The target was the ethyl tert-butyl ether degradation protein EthD from Clonostachys.

Target sequence: MATVTVIYPSGHKFDLDYYLNTHMPLVAREWGSAGLTGYEVVQFTEGGAYQIQAVLKWTSLDAWNKASKDVVLGDIPNFTTAPATLLTGEYKQAITL

Starting nanobody, numbered sequentially along its chain: QLQLVESGGGLVQAGGSLRLSCTASGRANFLGWFRQGPGKEREFVALINIKTGRTYYADSVKGRFTISRDNAKNTLYLQMNSLKSEDTAVYYCAALSLDLGSGEIYFYWGKGTRVTVSS

Every structure here, and every verdict on binding, came from computation rather than measurement.

The first design combined p.Phe30Leu and p.Ser102Arg in the nanobody, and the modelled interaction got weaker. Phe30 had rested against Asp70, Leu73 and Gly74 on a target helix, while leucine reached only Leu73. Position 102 had no steady contact either way. Losing the flat ring may have cost more than was gained as binder Leu96 and Leu98 met target Leu73 and Lys69, respectively. The starting sequence remained the parent, the best design so far and the basis for the next edits.

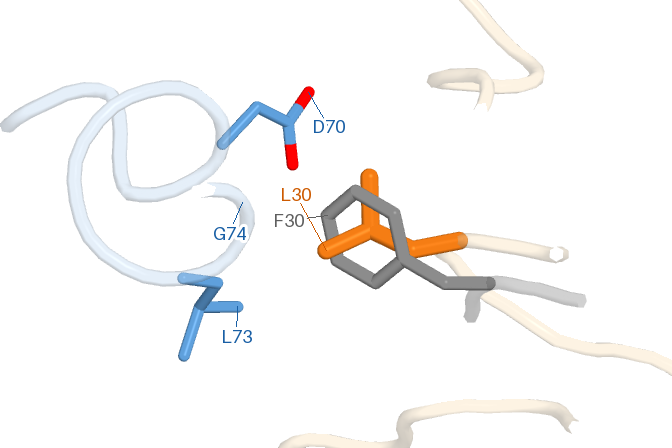
The p.Phe30Leu edit beside target Asp70, Leu73 and Gly74, with the old side chain in gray, the new one in orange and target residues in blue. Throughout, dashed lines are the polar contacts of just the one model drawn; the discussion ignores those that don't recur across predictions.

Pairing p.Arg54Ile with p.Tyr106Pro also weakened the predicted interaction, and both were dropped. Position 54 lost its faint contact with target Val71, and proline only grazed target Pro83, where tyrosine had lain snugly. Binder Leu100 also left target Lys69. Proline may have strained the neighboring backbone, where binder Ile105 hydrogen-bonded to target Ala84, but neither edit was tested alone.

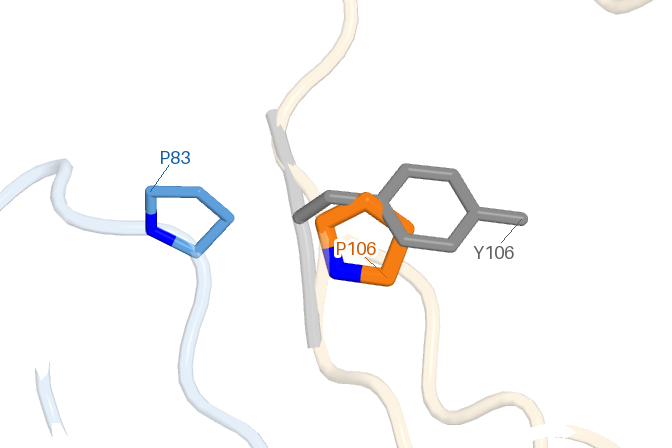
The p.Tyr106Pro edit beside target Pro83.

With p.Phe30Tyr and p.Glu104Trp, the modelled interaction became far weaker, so the parent stood. Tyr30 kept target Leu73 and Gly74 and hydrogen-bonded to the backbone of Asp70. Trp104 skimmed target Ala84, as glutamate had, and also Thr85. Meanwhile, binder Ile105 lost target Leu73. Extra bulk at either site might have disturbed the fit despite the new bond.

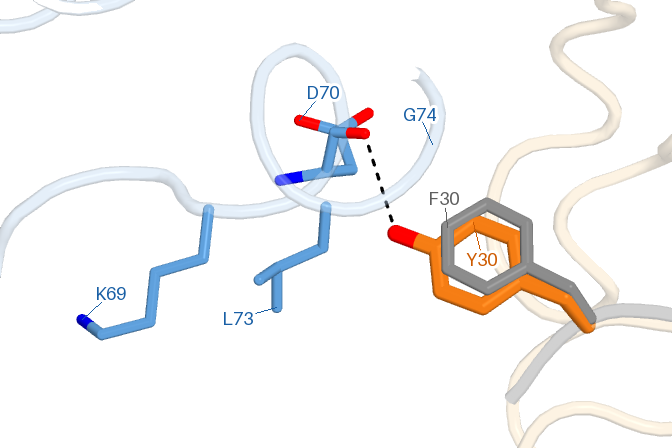
The p.Phe30Tyr edit among target Lys69, Asp70, Leu73 and Gly74.

On its own, p.Thr52Tyr left predicted binding about the same and was not kept. The ring leaned on target Asp70, which threonine had only brushed. Covering a charged side chain with an aromatic ring probably offered little reward.

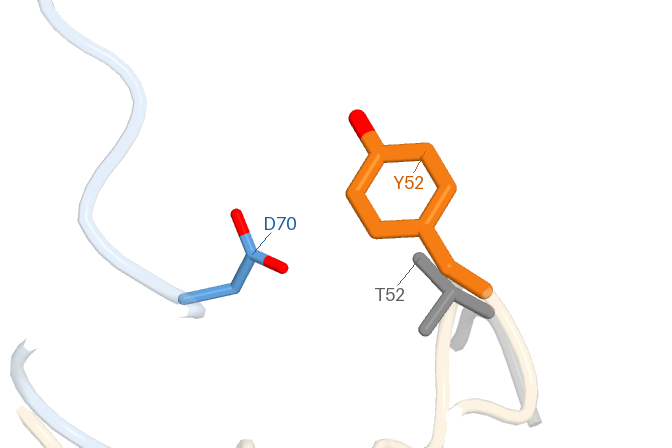
The p.Thr52Tyr edit next to target Asp70.

The edit p.Leu47Thr made the modelled interaction much weaker and was discarded. Leu47 had covered target Gly74 and Pro77, a nonpolar patch of helix suited to a hydrophobic side chain. The variant could not be placed on the target with confidence, so its contacts were unknown. Threonine was plausibly too short and polar for the job.

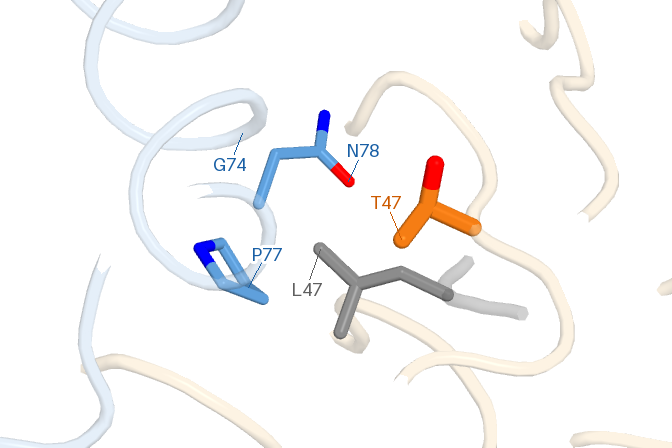
The p.Leu47Thr edit with target Gly74, Pro77 and Asn78.

Predicted binding hardly moved with p.Tyr106Phe, and the parent was retained. Without its hydroxyl, the ring made only glancing contact with target Pro83. Binder Leu98 gained target Lys69, while binder Glu41 lost its packing and salt bridge with target Lys13. Neither that bridge nor close contact with Pro83 appeared essential.

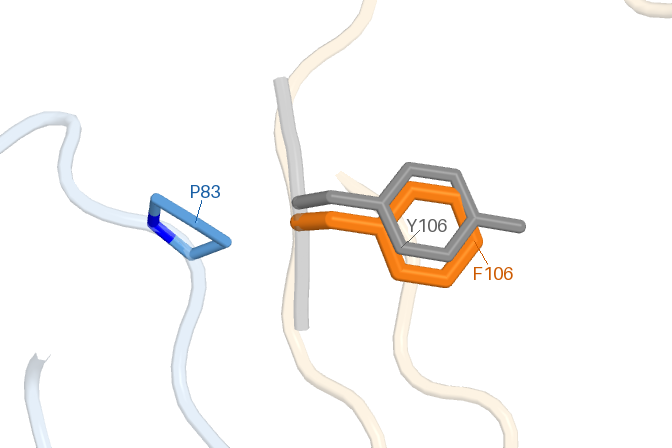
The p.Tyr106Phe edit near target Pro83.

Next came p.Asn49Ser, which strengthened the modelled interaction and gave a new parent. Serine hydrogen-bonded to target Asp70, as asparagine had, and binder Thr52 now bonded to it too, although binder Leu100 slipped off target Lys69. The shorter side chain may have made room for both hydroxyls to approach the acidic residue.

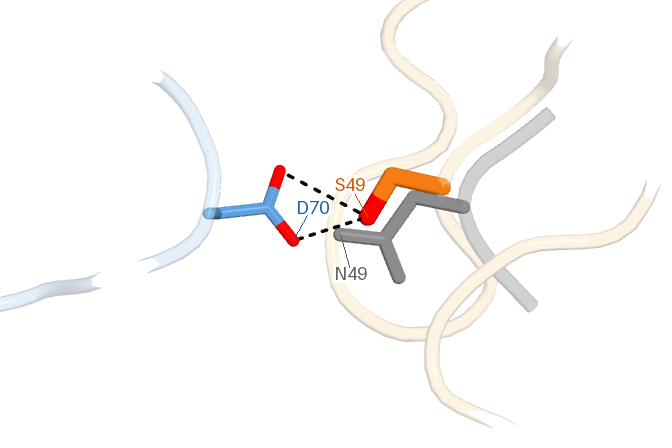
The p.Asn49Ser edit beside target Asp70.

Adding p.Glu104Tyr made no appreciable difference to the modelled interaction, so glutamate stayed. Tyrosine settled against Thr85 on the target strand, whereas glutamate had scarcely reached target Ala84. As at position 52, an added aromatic contact brought no evident benefit.

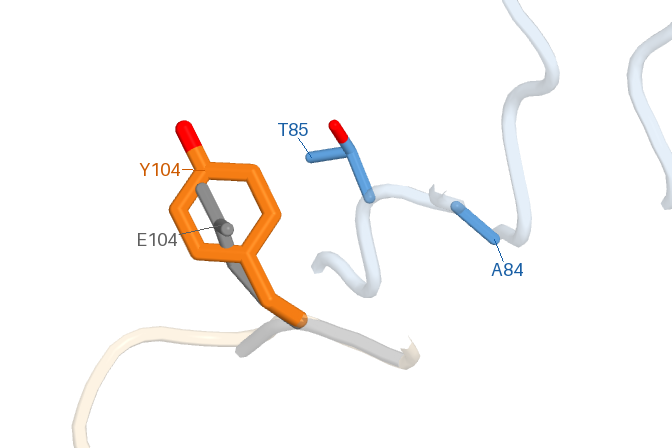
The p.Glu104Tyr edit alongside target Ala84 and Thr85.

Together, p.Phe30His and p.Ser102Arg made the predicted interaction stronger, and both entered the parent. Histidine preserved the ring contacts with target Asp70, Leu73 and Gly74 and added a hydrogen bond to the Asp70 backbone. Binder Asn29 and Leu96 gained target Leu73, and binder Arg54 gained target Val71. Position 102 still had no steady partner.

Tyr30 had made a similar bond in a design that fared far worse, so histidine's compact ring may have offered the bond with a better fit. The accompanying edits differed, however, and histidine's share was not isolated.

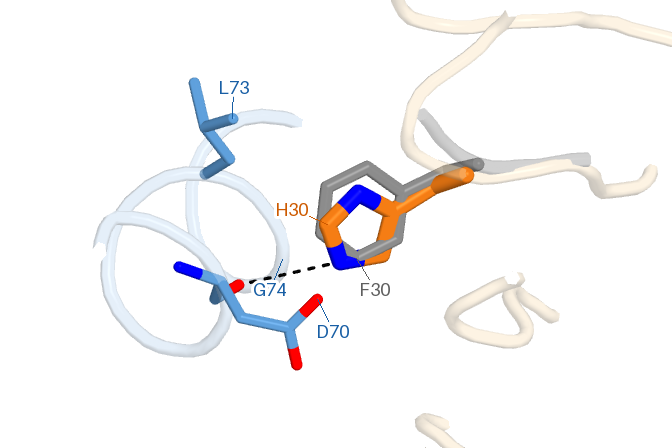
The p.Phe30His edit with target Asp70, Leu73 and Gly74.

The modelled interaction weakened sharply with p.Leu96Phe, which was rejected. Phenylalanine kept leucine's contact with target Leu73 and reached Ile76 as well, while binder Leu98 picked up target Leu86. But binder Ile105 lost Leu73, and binder Phe107 lost Ile76. The larger ring seemed to crowd its neighbors off a hydrophobic surface they already covered well.

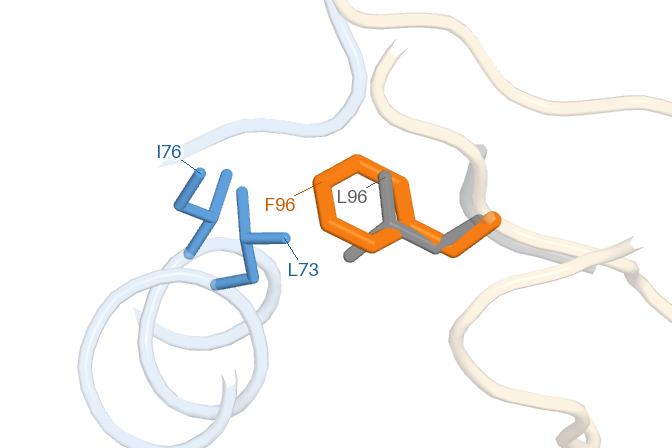
The p.Leu96Phe edit beside target Leu73 and Ile76.

A design carrying p.Ile105Met and p.Phe107Tyr roughly matched the parent in predicted binding and did not replace it. Met105 held target Ile76 and Ala84, including the backbone bond, but gave up Leu73 and Leu86. Tyr107 stayed on target Thr81 and traded Ile76 and Pro77 for a hydrogen bond to the Thr80 backbone. That bond, along with binder Leu98 reaching Leu86, may have offset the lost packing.

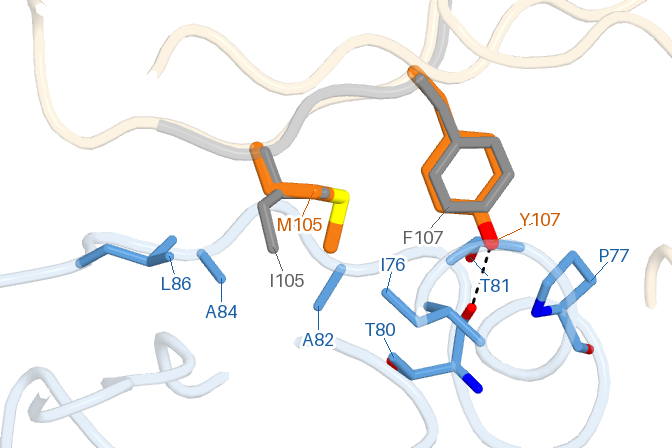
The p.Ile105Met and p.Phe107Tyr edits among target Ile76, Pro77, Thr80, Thr81, Ala84 and Leu86.

Combining p.His30Thr with p.Ser49Lys left the modelled interaction far weaker, and neither was kept. Both parent residues had hydrogen-bonded to target Asp70, but this variant had no reliable bound arrangement to inspect. Lysine might look like a natural partner for aspartate, yet its length, the loss of the ring at position 30, or both could have spoiled the fit.

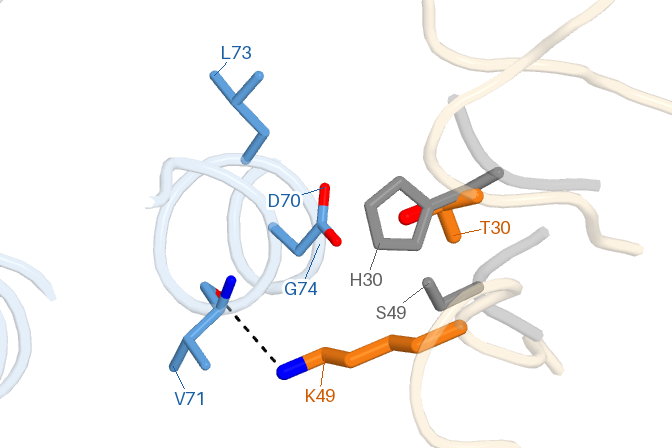
The p.His30Thr and p.Ser49Lys edits with target Asp70, Val71, Leu73 and Gly74.

Predicted binding also fell steeply with p.Gly103Ile and p.Ile105Gln, leaving the parent in place. The backbone bonds to target Leu86 and Ala84 survived, and Ile103 added packing against target Leu86 and Leu87. Gln105, however, no longer reached target Leu73 and Ile76. A polar amide probably suited that greasy patch poorly, though replacing flexible glycine could also have strained the binder loop.

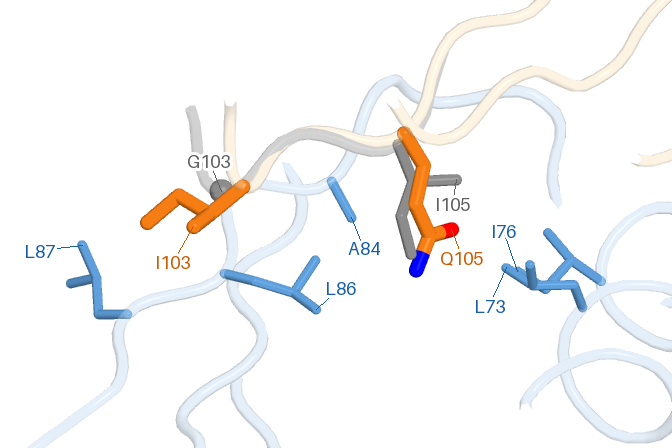
The p.Gly103Ile and p.Ile105Gln edits among target Leu73, Ile76, Ala84, Leu86 and Leu87.

The pair p.Arg54Gly and p.Phe107His greatly weakened the modelled interaction and was set aside. Glycine gave up target Val71. His107 stayed against target Thr81 and bonded to its backbone but lost Ile76 and Pro77, while binder Thr52 gained packing with target Asp70. Tyr107 had shed the same contacts in a design that held level, so histidine's smaller, more polar ring or the missing arginine may have made the difference.

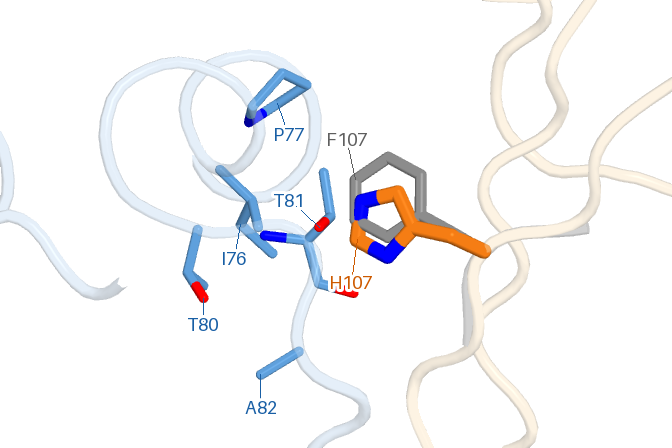
The p.Phe107His edit near target Ile76, Pro77, Thr80, Thr81 and Ala82.

With p.Leu47Val and p.Ser49Gly, the predicted interaction was much weaker, and the parent again stood. Valine retained target Gly74 but fell short of Pro77, and glycine lost serine's hydrogen bond to target Asp70. New contacts from binder His30 and Thr52 to Asp70, and from binder Tyr56 to target Val71, did not compensate. Either edit could have been responsible, though the earlier threonine result also suggested that position 47 needed leucine's reach.

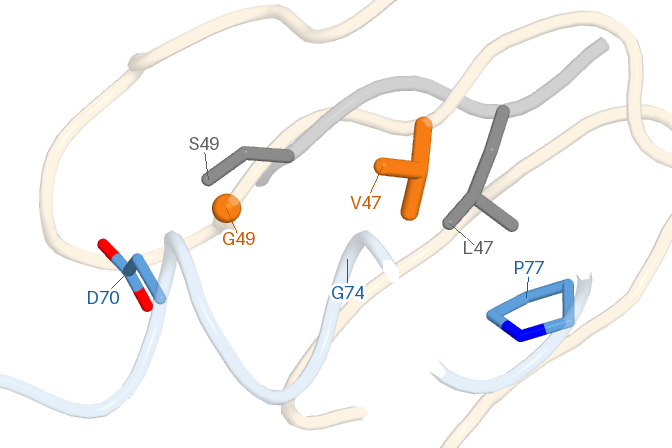
The p.Leu47Val and p.Ser49Gly edits with target Asp70, Gly74 and Pro77.

Introducing p.Ser97Val and p.Tyr106Val strengthened the modelled interaction, and both were kept. Position 97 had no steady target contact before or after, and Val106 only grazed target Pro83, as tyrosine did in this parent. The contacts did not explain the gain.

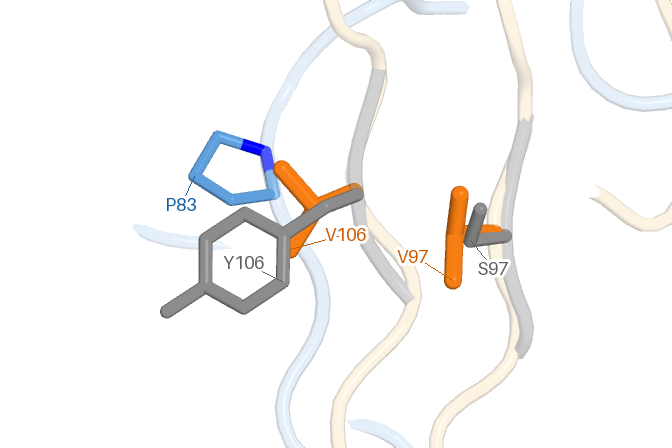
The p.Ser97Val and p.Tyr106Val edits with target Pro83.

That design was the best overall, with a predicted interaction far stronger than the starting nanobody's and a confidently modelled interface. It carried p.Phe30His, p.Asn49Ser, p.Ser97Val, p.Ser102Arg and p.Tyr106Val.

Final sequence: QLQLVESGGGLVQAGGSLRLSCTASGRANHLGWFRQGPGKEREFVALISIKTGRTYYADSVKGRFTISRDNAKNTLYLQMNSLKSEDTAVYYCAALVLDLGRGEIVFYWGKGTRVTVSS

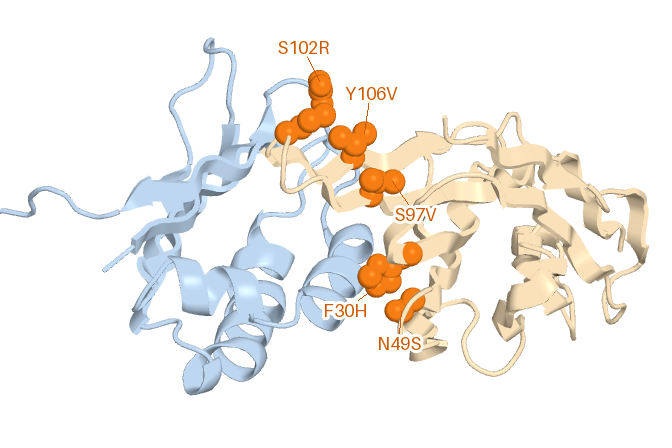
The whole final complex, with the target in pale blue, the binder in pale orange and side chains that differ from the start as orange spheres.

For this target, the predictions favored compact hydrogen-bonding side chains around its Asp70. The binder supplied hydroxyls from Ser49 and Thr52, plus a His30 ring that also covered target Leu73 and Gly74.

Along the rest of that helical surface, they favored well-fitted hydrophobic residues: binder Leu47 over target Gly74 and Pro77, Leu96 against target Leu73, Ile105 spanning target Leu73, Ile76 and Leu86, and Phe107 across target Ile76, Pro77 and Thr81. Methionine at 105 and tyrosine at 107 were tolerated together. Binder Gly103 and Ile105 also held the target strand through backbone hydrogen bonds, and the valines at 97 and 106 were favored as a pair despite making little contact.

The clearest things to avoid in the models were threonine at binder position 47 and phenylalanine at 96. Paired edits also cast doubt on leucine, tyrosine or threonine at 30, valine at 47, lysine or glycine at 49, glutamine at 105, proline at 106 and histidine at 107. Adding tyrosine at 52 or 104 made new contact without improving predicted binding.